Biochemist: A single phenylalanine stands out among the aliphatic and charged residues of this helical site. The target is a bacterial four helix bundle protein: MSENEKLDNKEFAKILEKRTRTFAVSIIKLSGKLPNTTEGKVIKNQLTKSGTSIGANYREANRARSKADFRSKIKISESEASESQYWLEIILEMKWIKLEEMKIEIEEAGELLAIFTSIGKNLN

The starting antibody Fv is: VH: QVQLQQSGAELMKPGASVKISCKATGYTYDINFMEWVKQRPGHGLEWIGEIIFGLGLANYNEKFKGKATFTADTSSNTAYMQLSSLTSEDSAVYYCARRTFDYKKREMYWGQGTSVTVSS VL: DIKMTQSPSSMYASLGERVTITCKASQDIIFLVSWFQQKPGKSPKTLIYRADELEDGVPSRFSGSGSGQDYSLTISSLEYEDMGIYYCLQKKNLIYTFGSGTKLEIK

Computed backbone of the complex, before any changes:
């Protein structure tokens, strides 16, 4: 891909950083609804960590000093999106949160996974 | 409101290639996918694939790999689909559709369709 | 790929009748289903997204339901303007799959 034909990467990065931050906040709020049992606390910690790490690693990727470093951080964001998806599916299966209260987060986790997967493919 | 305007109908010969355009106008405030959909009479809707507007990266339905190629021109807010090696099976109406993602609501906006007719 | 089996392929129904159209996915798609209406010569129009959420401007006689692999669209009291072809659509894991469509006609 020619560097001259790329979208303004600063504009794209700002939009995606904001979007991943919005998701992180939404996940923190959703995690607060989990039960105060031992297993609920484990899933709360795991989902909060993975859900907030997507944007944190993407922000780091945008400040990378090499293509290899950028690719590494993008792959982490991709992995954290996939992991968040997994925790959300477990929460739904356990019926700890009503589907109506978590649809947006489930859908967005899949969308973020798709976006970071596509970015990662471009880096090969 | 986002509006999608597609290029006009195409009458093509077997073996030729055609390029269909889809220009987006209106308010755009998020990362967007442009979807491409085929509709033949009696076959319903088939997803061809998508391109991420701004990145130029495409995901294709396996059935259409080698048949369809997506490109985009972000400066003109226009997506393109090229269909190669046309046969009568490619005669269809082709739609572009763009999903915009409000955090709480997801909408899908459709173009008006482009008819491609491949004469034998 | 996730297959969507839509039924019936066509149907006739009377005005005021309750109509139900179904889609079965080959695997759990976790509410990620949309329903579209297409009238002759027109582009598809979204009726329902996320299995049961009504698009703005769509009459309340339309509703969606289902979970897991099984989803349905219901028209509580059929009106003449509801004639057309109905499609379900899923997108789980980046791949869109449409149902084959249901042609709805009024007796």
């Amino acid at each position: 891909m020619s560097e001259n034909e790329k979208l303004d990467n600063k504009e794209f990065a700002k939009i995606l950083e904001k979007r991943t931050r919005t998701f992180a906040v939404s996940i923190i709020k959703l995690s607060g609804k989990l039960p105060n049992t031992t297993e609920g606390k484990v899933i709360k910690n795991q989902l909060t960590k993975s859900g907030t790490s997507i944007g944190a690693n993407y922000r780091e990727a945008n400040r990378a000093r090499s293509k290899a470093d950028f690719r590494s951080k993008i792959k982490i964001s991709e992995s954290e999106a996939s992991e968040s998806q997994y925790w959300l599916e477990i929460i739904l299966e356990m019926k700890w949160i009503k589907l109506e209260e978590m649809k947006i987060e489930i859908e967005e986790a899949g969308e973020l996974l798709a976006i970071f997967t596509s970015i990662g493919k471009n880096l090969n | 409101q986002v509006q999608l305007q597609q290029s006009g109908a195409e009458l093509m010969k077997p073996g030729a290639s055609v390029k269909i355009s889809c220009k987006a106008t209106g308010y755009t405030y998020d990362i967007n996918f442009m979807e491409w959909v085929k509709q033949r009479p009696g076959h319903g809707l088939e997803w061809i694939g998508e391109i991420i507007f701004g990145l130029g990266l495409a995901n294709y339905n396996e059935k259409f790999k080698g048949k369809a190629t997506f490109t985009a021109d972000t400066s003109s807010n226009t997506a393109y689909m090229q269909l190669s090696s046309l046969t009568s099976e490619d005669s269809a109406v082709y739609y572009c559709a763009r999903r915009t993602f409000d955090y709480k609501k997801r909408e899908m906006y459709w173009g008006q369709g482009t008819s491609v007719t491949v004469s034998s | 790929d996730i297959k969507m089996t839509q039924s019936p392929s066509s149907m006739y129904a009377s005005l005021g009748e309750r109509v139900t159209i179904t889609c079965k996915a080959s695997q759990d798609i976790i509410f990620l289903v949309s329903w579209f209406q297409q009238k002759p010569g027109k582009s598809p129009k979204t009726l329902i997204y996320r299995a049961d959420e009504l698009e703005d401007g769509v009459p309340s006689r339309f509703s969606g339901s289902g979970s897991g692999q099984d989803y349905s669209l219901t028209i509580s009291s059929l009106e003449y303007e509801d004639m057309g072809i109905y499609y379900c659509l899923q997108k789980k894991n980046l791949i869109y799959t449409f149902g084959s469509g249901t042609k709805l006609e009024i007796k």

Structural biologist: All structures and binding changes here are computed, and none is confirmed by measurement. Numbering runs sequentially along each chain. Antibody residues carry VH or VL, and the rest, like that phenylalanine, F12, are the target's.

Biochemist: Take G to F at VH position 54 with R to F at VL position 50. The glycine has no steady contact, while the arginine makes a backbone hydrogen bond to K103 and a salt bridge to E107. Is predicted binding weaker?

Structural biologist: Yes, weaker. VH F54 reaches L7, and VL F50 lies against L99, K103 and I106, but both polar links go and VL F31 loses K103 and I106. The new packing probably cannot repay those losses.

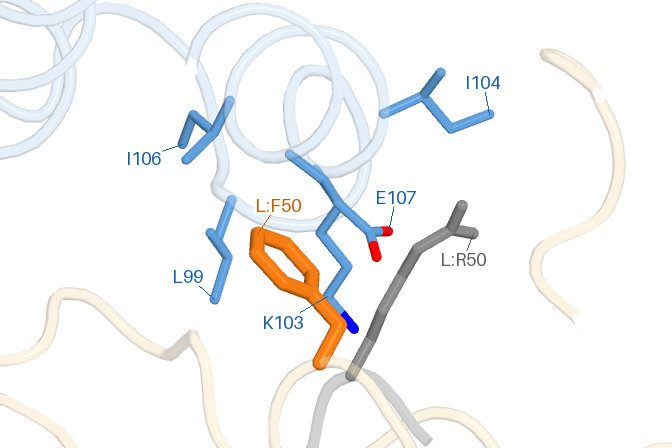
R to F at VL position 50 near L99, K103, I106 and E107, with the old side chain gray, the new orange and the target blue. Only one of the repeated predictions is pictured each time, with dashes for its possible hydrogen bonds; a bond that most other predictions lack is treated as absent in the text.

Biochemist: D to Y at VL position 52 with E to R at VL position 53: good idea or bad? Both CDR-L2 acids pair with K103 but sit near E100.

Structural biologist: Bad, with a large predicted drop. VL Y52 touches L99, VL R53 finds no steady partner, and VL R50 loses its backbone hydrogen bond. Stripping both acids from beside a lysine is the likely cost.

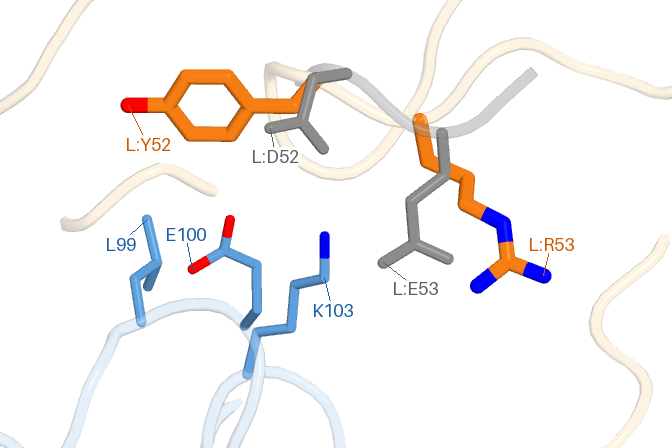
D to Y at VL position 52 and E to R at VL position 53, with L99, E100 and K103.

Biochemist: Where does K to I at VH position 104 with D to W at VL position 52 stand? The lysine grazes I104, and the aspartate pairs with K103.

Structural biologist: About level with the starting design in the predictions. VH I104 still only grazes the target, and VL W52 rests on L99. That aspartate seems dispensable, at least while VL E53 remains to balance K103.

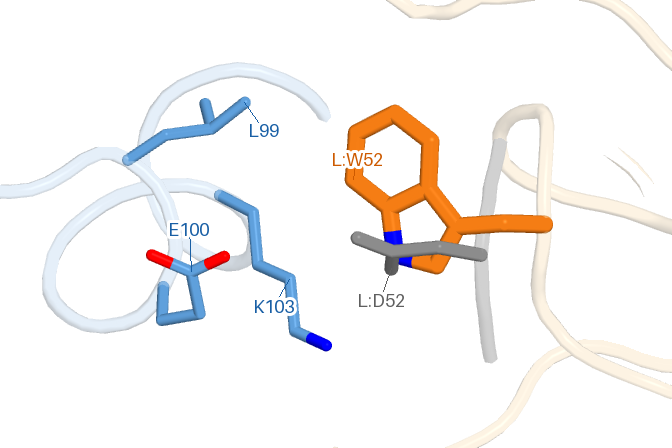
D to W at VL position 52, with L99, E100 and K103.

Biochemist: Is G to L at VH position 54 with R to E at VL position 50 an upgrade or a downgrade? Again the glycine is free and the arginine holds K103 and E107.

Structural biologist: A large predicted downgrade. VH L54 meets F12, and VL E50 keeps the K103 contacts but puts negative charge beside E107. Turning attraction into repulsion plausibly does the damage.

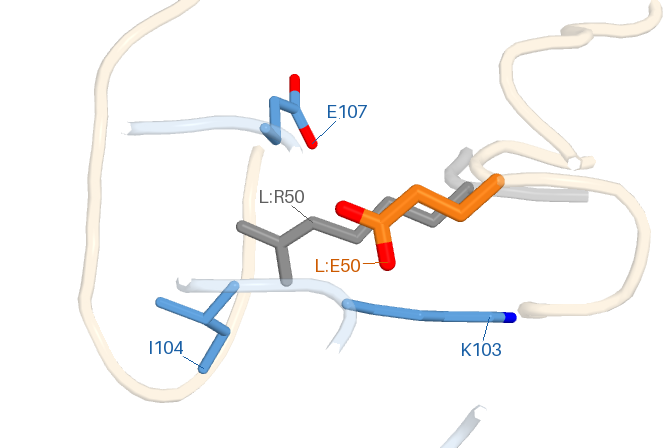
R to E at VL position 50, with K103, I104 and E107.

Biochemist: Does Y to I at VH position 103 with I to L at VL position 30 weaken binding? The CDR-H3 tyrosine lies against T22, I104 and E108, and the CDR-L1 isoleucine against E89.

Structural biologist: No, binding is predicted to strengthen, and this becomes the current lead. VH I103 keeps I104 and E108, and VL L30 keeps E89. VH R106 loses its E111 bridge, but VH I31 gains a backbone hydrogen bond to R19, VH N59 bonds to K121, and VH F33 reaches A114. The smaller side chain may let VH settle better, though neither mutation is isolated.

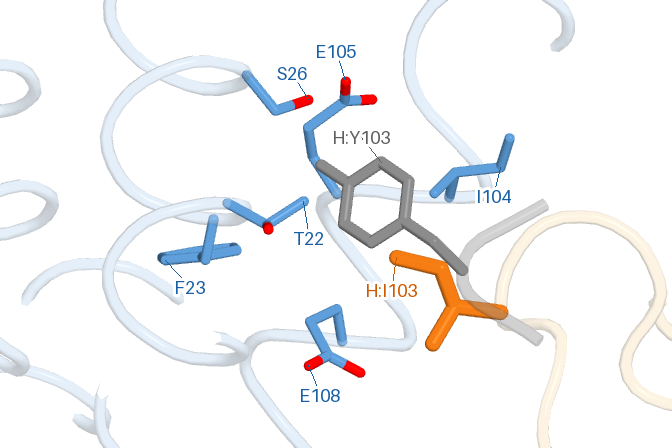
Y to I at VH position 103, with T22, I104 and E108.

Biochemist: F to K at VH position 101 with E to H at VL position 55: good or bad? Neither residue has a steady target contact in the current lead.

Structural biologist: Good. Predicted affinity rises, so both mutations join the previous pair in the current lead. Neither new residue makes steady contact. VH R106 regains E111, while VH L55 loses F12 and VH N59 loses K121. Added positive charge may suit this acidic surface, but the contacts leave the gain largely unexplained.

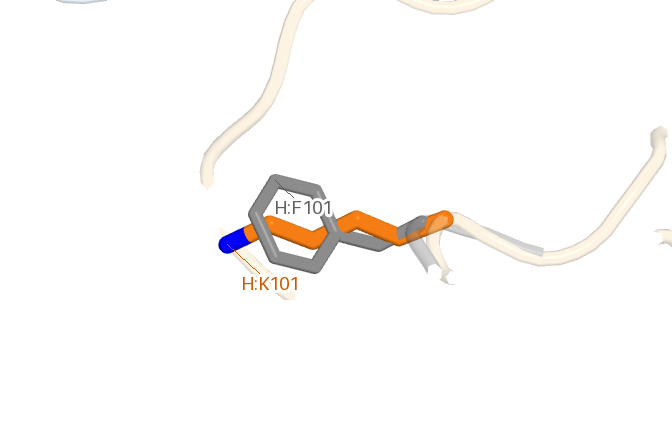
F to K at VH position 101, with no target residue close enough to draw.

Biochemist: Where does Y to D at VH position 29 with L to D at VH position 57 land? The tyrosine touches F12, and the leucine covers S118, I119 and N122.

Structural biologist: Behind the current lead, as modelled. VH D29 gives up F12 and sits near the like charge of E11, while VH D57 loses I119. Both trade hydrophobic contact for charge, which probably costs binding.

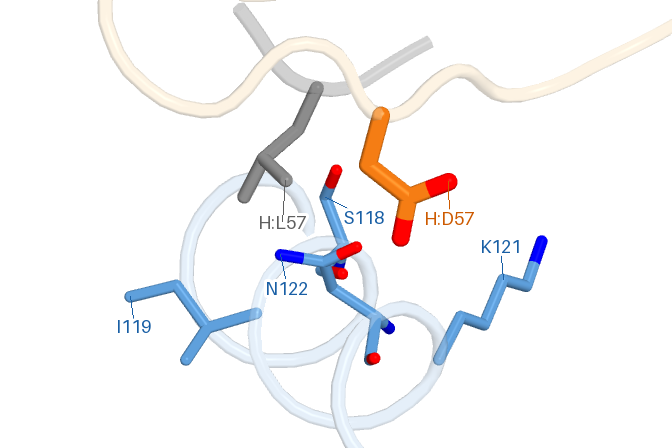
L to D at VH position 57, with S118, I119, K121 and N122.

Biochemist: Upgrade or downgrade for R to T at VH position 106 with Y to P at VL position 96? The arginine bridges to E111, though near R19, and the tyrosine has no steady contact.

Structural biologist: A predicted downgrade. VH T106 hydrogen-bonds to E107, VL P96 stays out of contact, and VH R99 loses its E107 bridge. Weaker charge pairing may be responsible, though proline could also disturb CDR-L3.

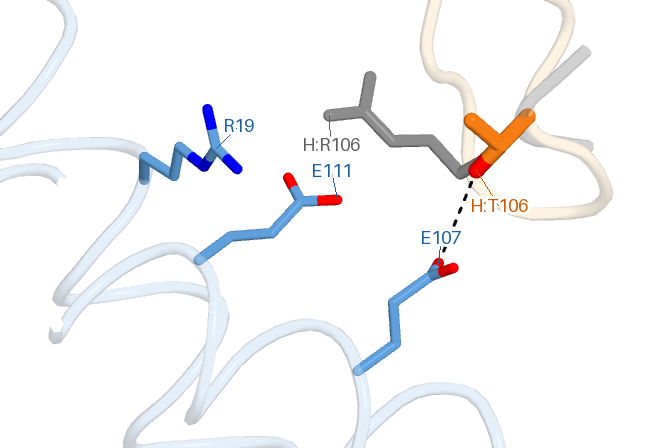
R to T at VH position 106, with R19, E107 and E111.

Biochemist: Is binding weaker with R to T at VH position 106 and L to F at VL position 32? The arginine pairs with E111, and the leucine leans on E107.

Structural biologist: Yes, it is predicted to be. VH T106 again bonds to E107 and VL F32 adds I106, but the antibody shifts and VL L30 leaves E89. The missing arginine is the common suspect.

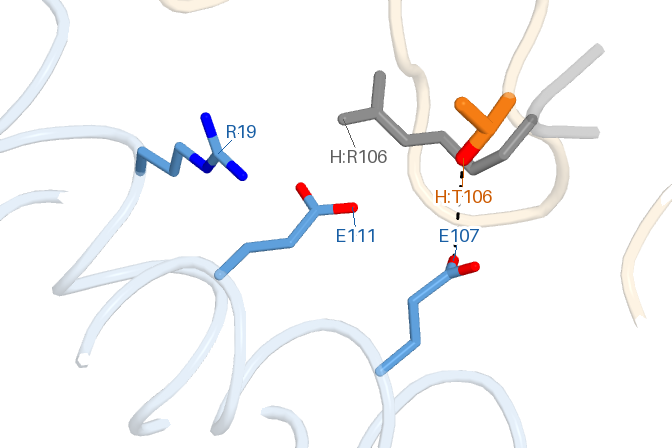
R to T at VH position 106, beside R19, E107 and E111.

Biochemist: L to D at VH position 57 with R to T at VH position 106: good or bad? These residues contact the I119 patch and E111, respectively.

Structural biologist: Bad, as computed binding falls sharply. VH D57 hydrogen-bonds to N122 and VH T106 to E107, but their I119 and E111 contacts vanish, along with the bridge from VH R99 to E107. The hydrogen bonds look like poor compensation.

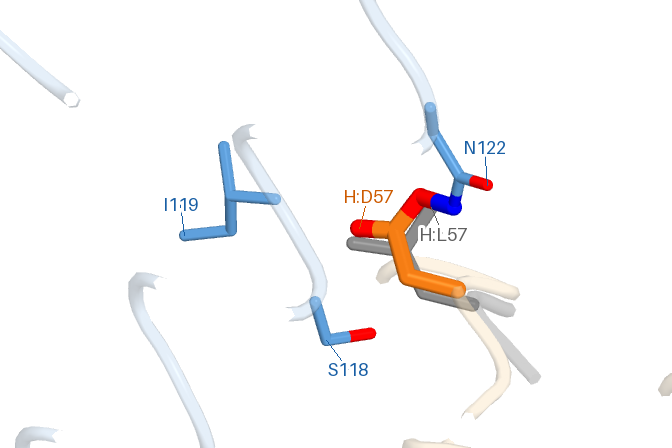
L to D at VH position 57, with S118, I119 and N122.

Biochemist: Where does L to D at VH position 57 with L to F at VL position 32 stand? The first leucine covers S118, I119 and N122, and the second touches E107.

Structural biologist: Roughly level with the current lead in the predictions. VH D57 loses I119 but bonds to S118 and forms a salt bridge with K121, while VL F32 adds I106. Those gains may offset the loss, so the aspartate's cost seems to depend on context.

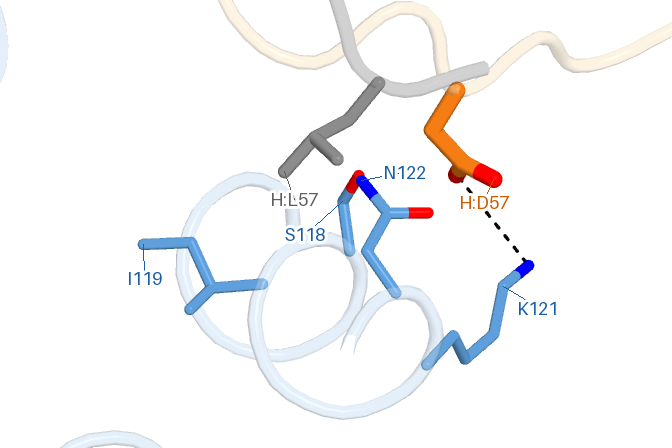
L to D at VH position 57, beside S118, I119, K121 and N122.

Biochemist: Is N to P at VH position 32 with R to T at VH position 106 an upgrade or a downgrade? The asparagine has no steady contact, and the arginine holds E111.

Structural biologist: A steep predicted downgrade. VH T106 trades E111 for E107, and VH R99 again loses E107. VH P32 makes no steady contact, but might strain CDR-H1 between VH I31 and VH F33, which both touch the target.

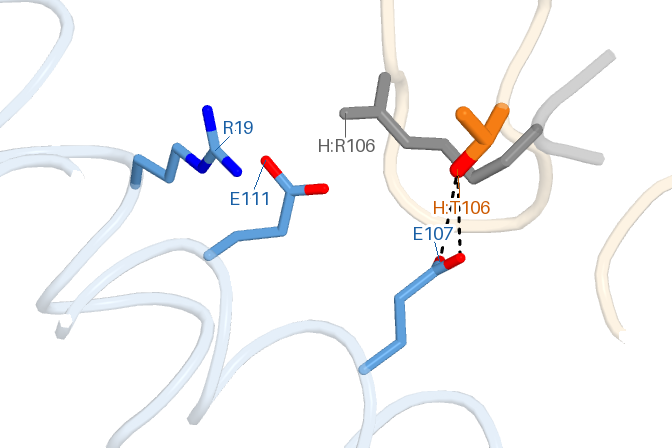
R to T at VH position 106, near R19, E107 and E111.

Biochemist: Does R to S at VH position 99 with R to H at VL position 50 weaken binding? The VH arginine bridges to E107 and E111, and the VL arginine holds E107 and K103.

Structural biologist: Yes, in the predictions. VH S99 has no steady partner, while VL H50 keeps K103 and hydrogen-bonds to E107. These shorter, largely neutral side chains probably cannot replace the salt bridges.

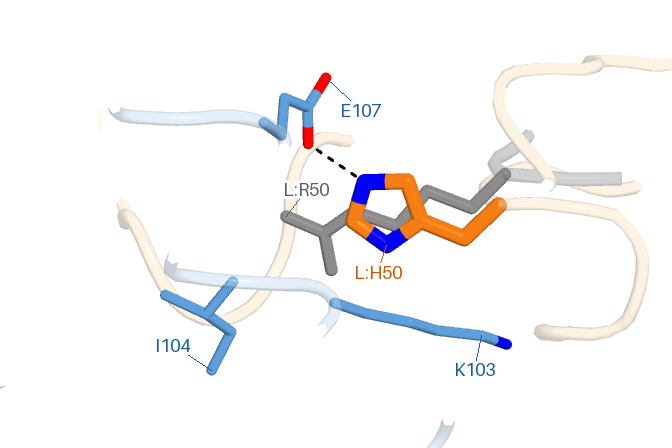
R to H at VL position 50, with K103, I104 and E107.

Biochemist: L to K at VH position 55 with R to F at VL position 50: good or bad? The leucine rests on I119, and the arginine engages K103 and E107.

Structural biologist: Bad, with much weaker predicted binding. VH K55 leaves I119 for F12 and a hydrogen bond to N9. VL F50 keeps only its packing against K103, and VL F31 again loses K103 and I106, suggesting that the two rings compete.

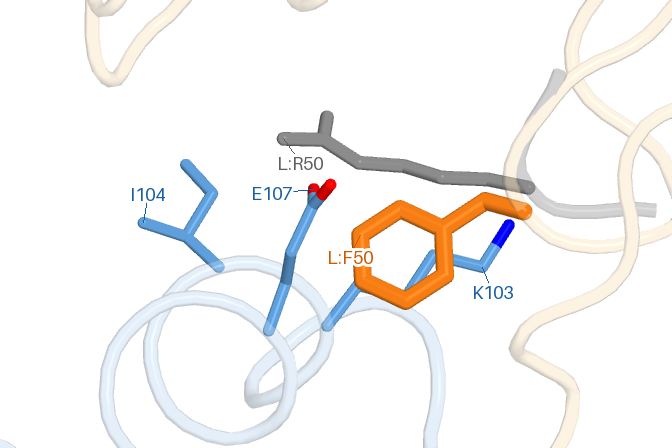
R to F at VL position 50, with K103, I104 and E107.

Biochemist: Where does Y to N at VH position 27 with G to H at VH position 54 land? Both brush F12, and the glycine also brushes N9.

Structural biologist: Behind the current lead, by prediction. VH N27 has no steady contact, VH H54 meets D8 and F12, and VH R99 loses E107. Glycine may suit this CDR-H2 turn better than larger residues, though it is never changed alone.

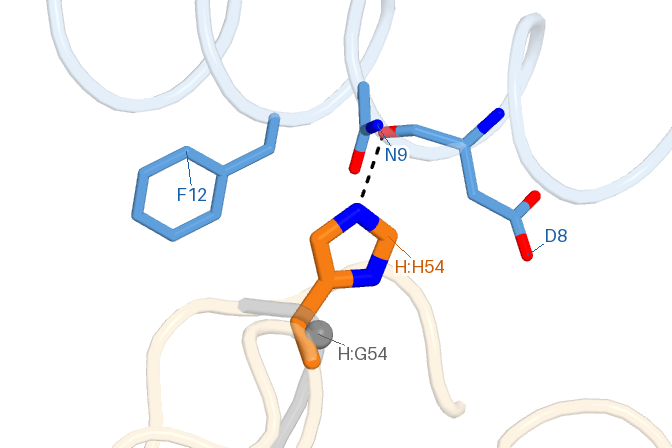
G to H at VH position 54, with D8, N9 and F12.

Biochemist: Which design is best overall?

Structural biologist: The predictions favor Y to I at VH position 103, F to K at VH position 101, I to L at VL position 30 and E to H at VL position 55 together: VH: QVQLQQSGAELMKPGASVKISCKATGYTYDINFMEWVKQRPGHGLEWIGEIIFGLGLANYNEKFKGKATFTADTSSNTAYMQLSSLTSEDSAVYYCARRTKDIKKREMYWGQGTSVTVSS VL: DIKMTQSPSSMYASLGERVTITCKASQDILFLVSWFQQKPGKSPKTLIYRADELHDGVPSRFSGSGSGQDYSLTISSLEYEDMGIYYCLQKKNLIYTFGSGTKLEIK

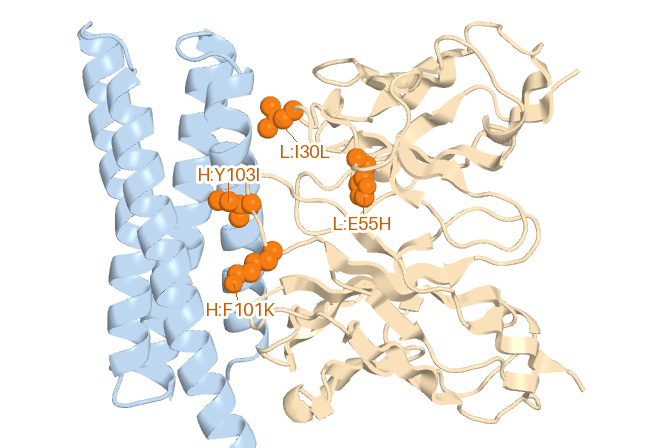
The final complex, with the target pale blue, the antibody pale orange and the mutated side chains as orange spheres.

Biochemist: What does this target want from a binder?

Structural biologist: The predictions favor arginines at VH 99, VH 106 and VL 50 facing E107 and E111, and an acid facing K103, probably best kept at VL 53. Hydrophobic side chains carry the rest: VH Y29, VH I31 and VH F33 across F12, I15 and I115, VH L55 and VH L57 on I119, a compact VH I103 on I104, and VL F31 on L99 and I106.

They disfavor replacing those arginines, placing an acid against E107 or removing both acids beside K103. More tentatively, since every mutation comes paired, they argue against bulk at VH 54, prolines at VH 32 or VL 96, and charges replacing hydrophobic contacts without compensation.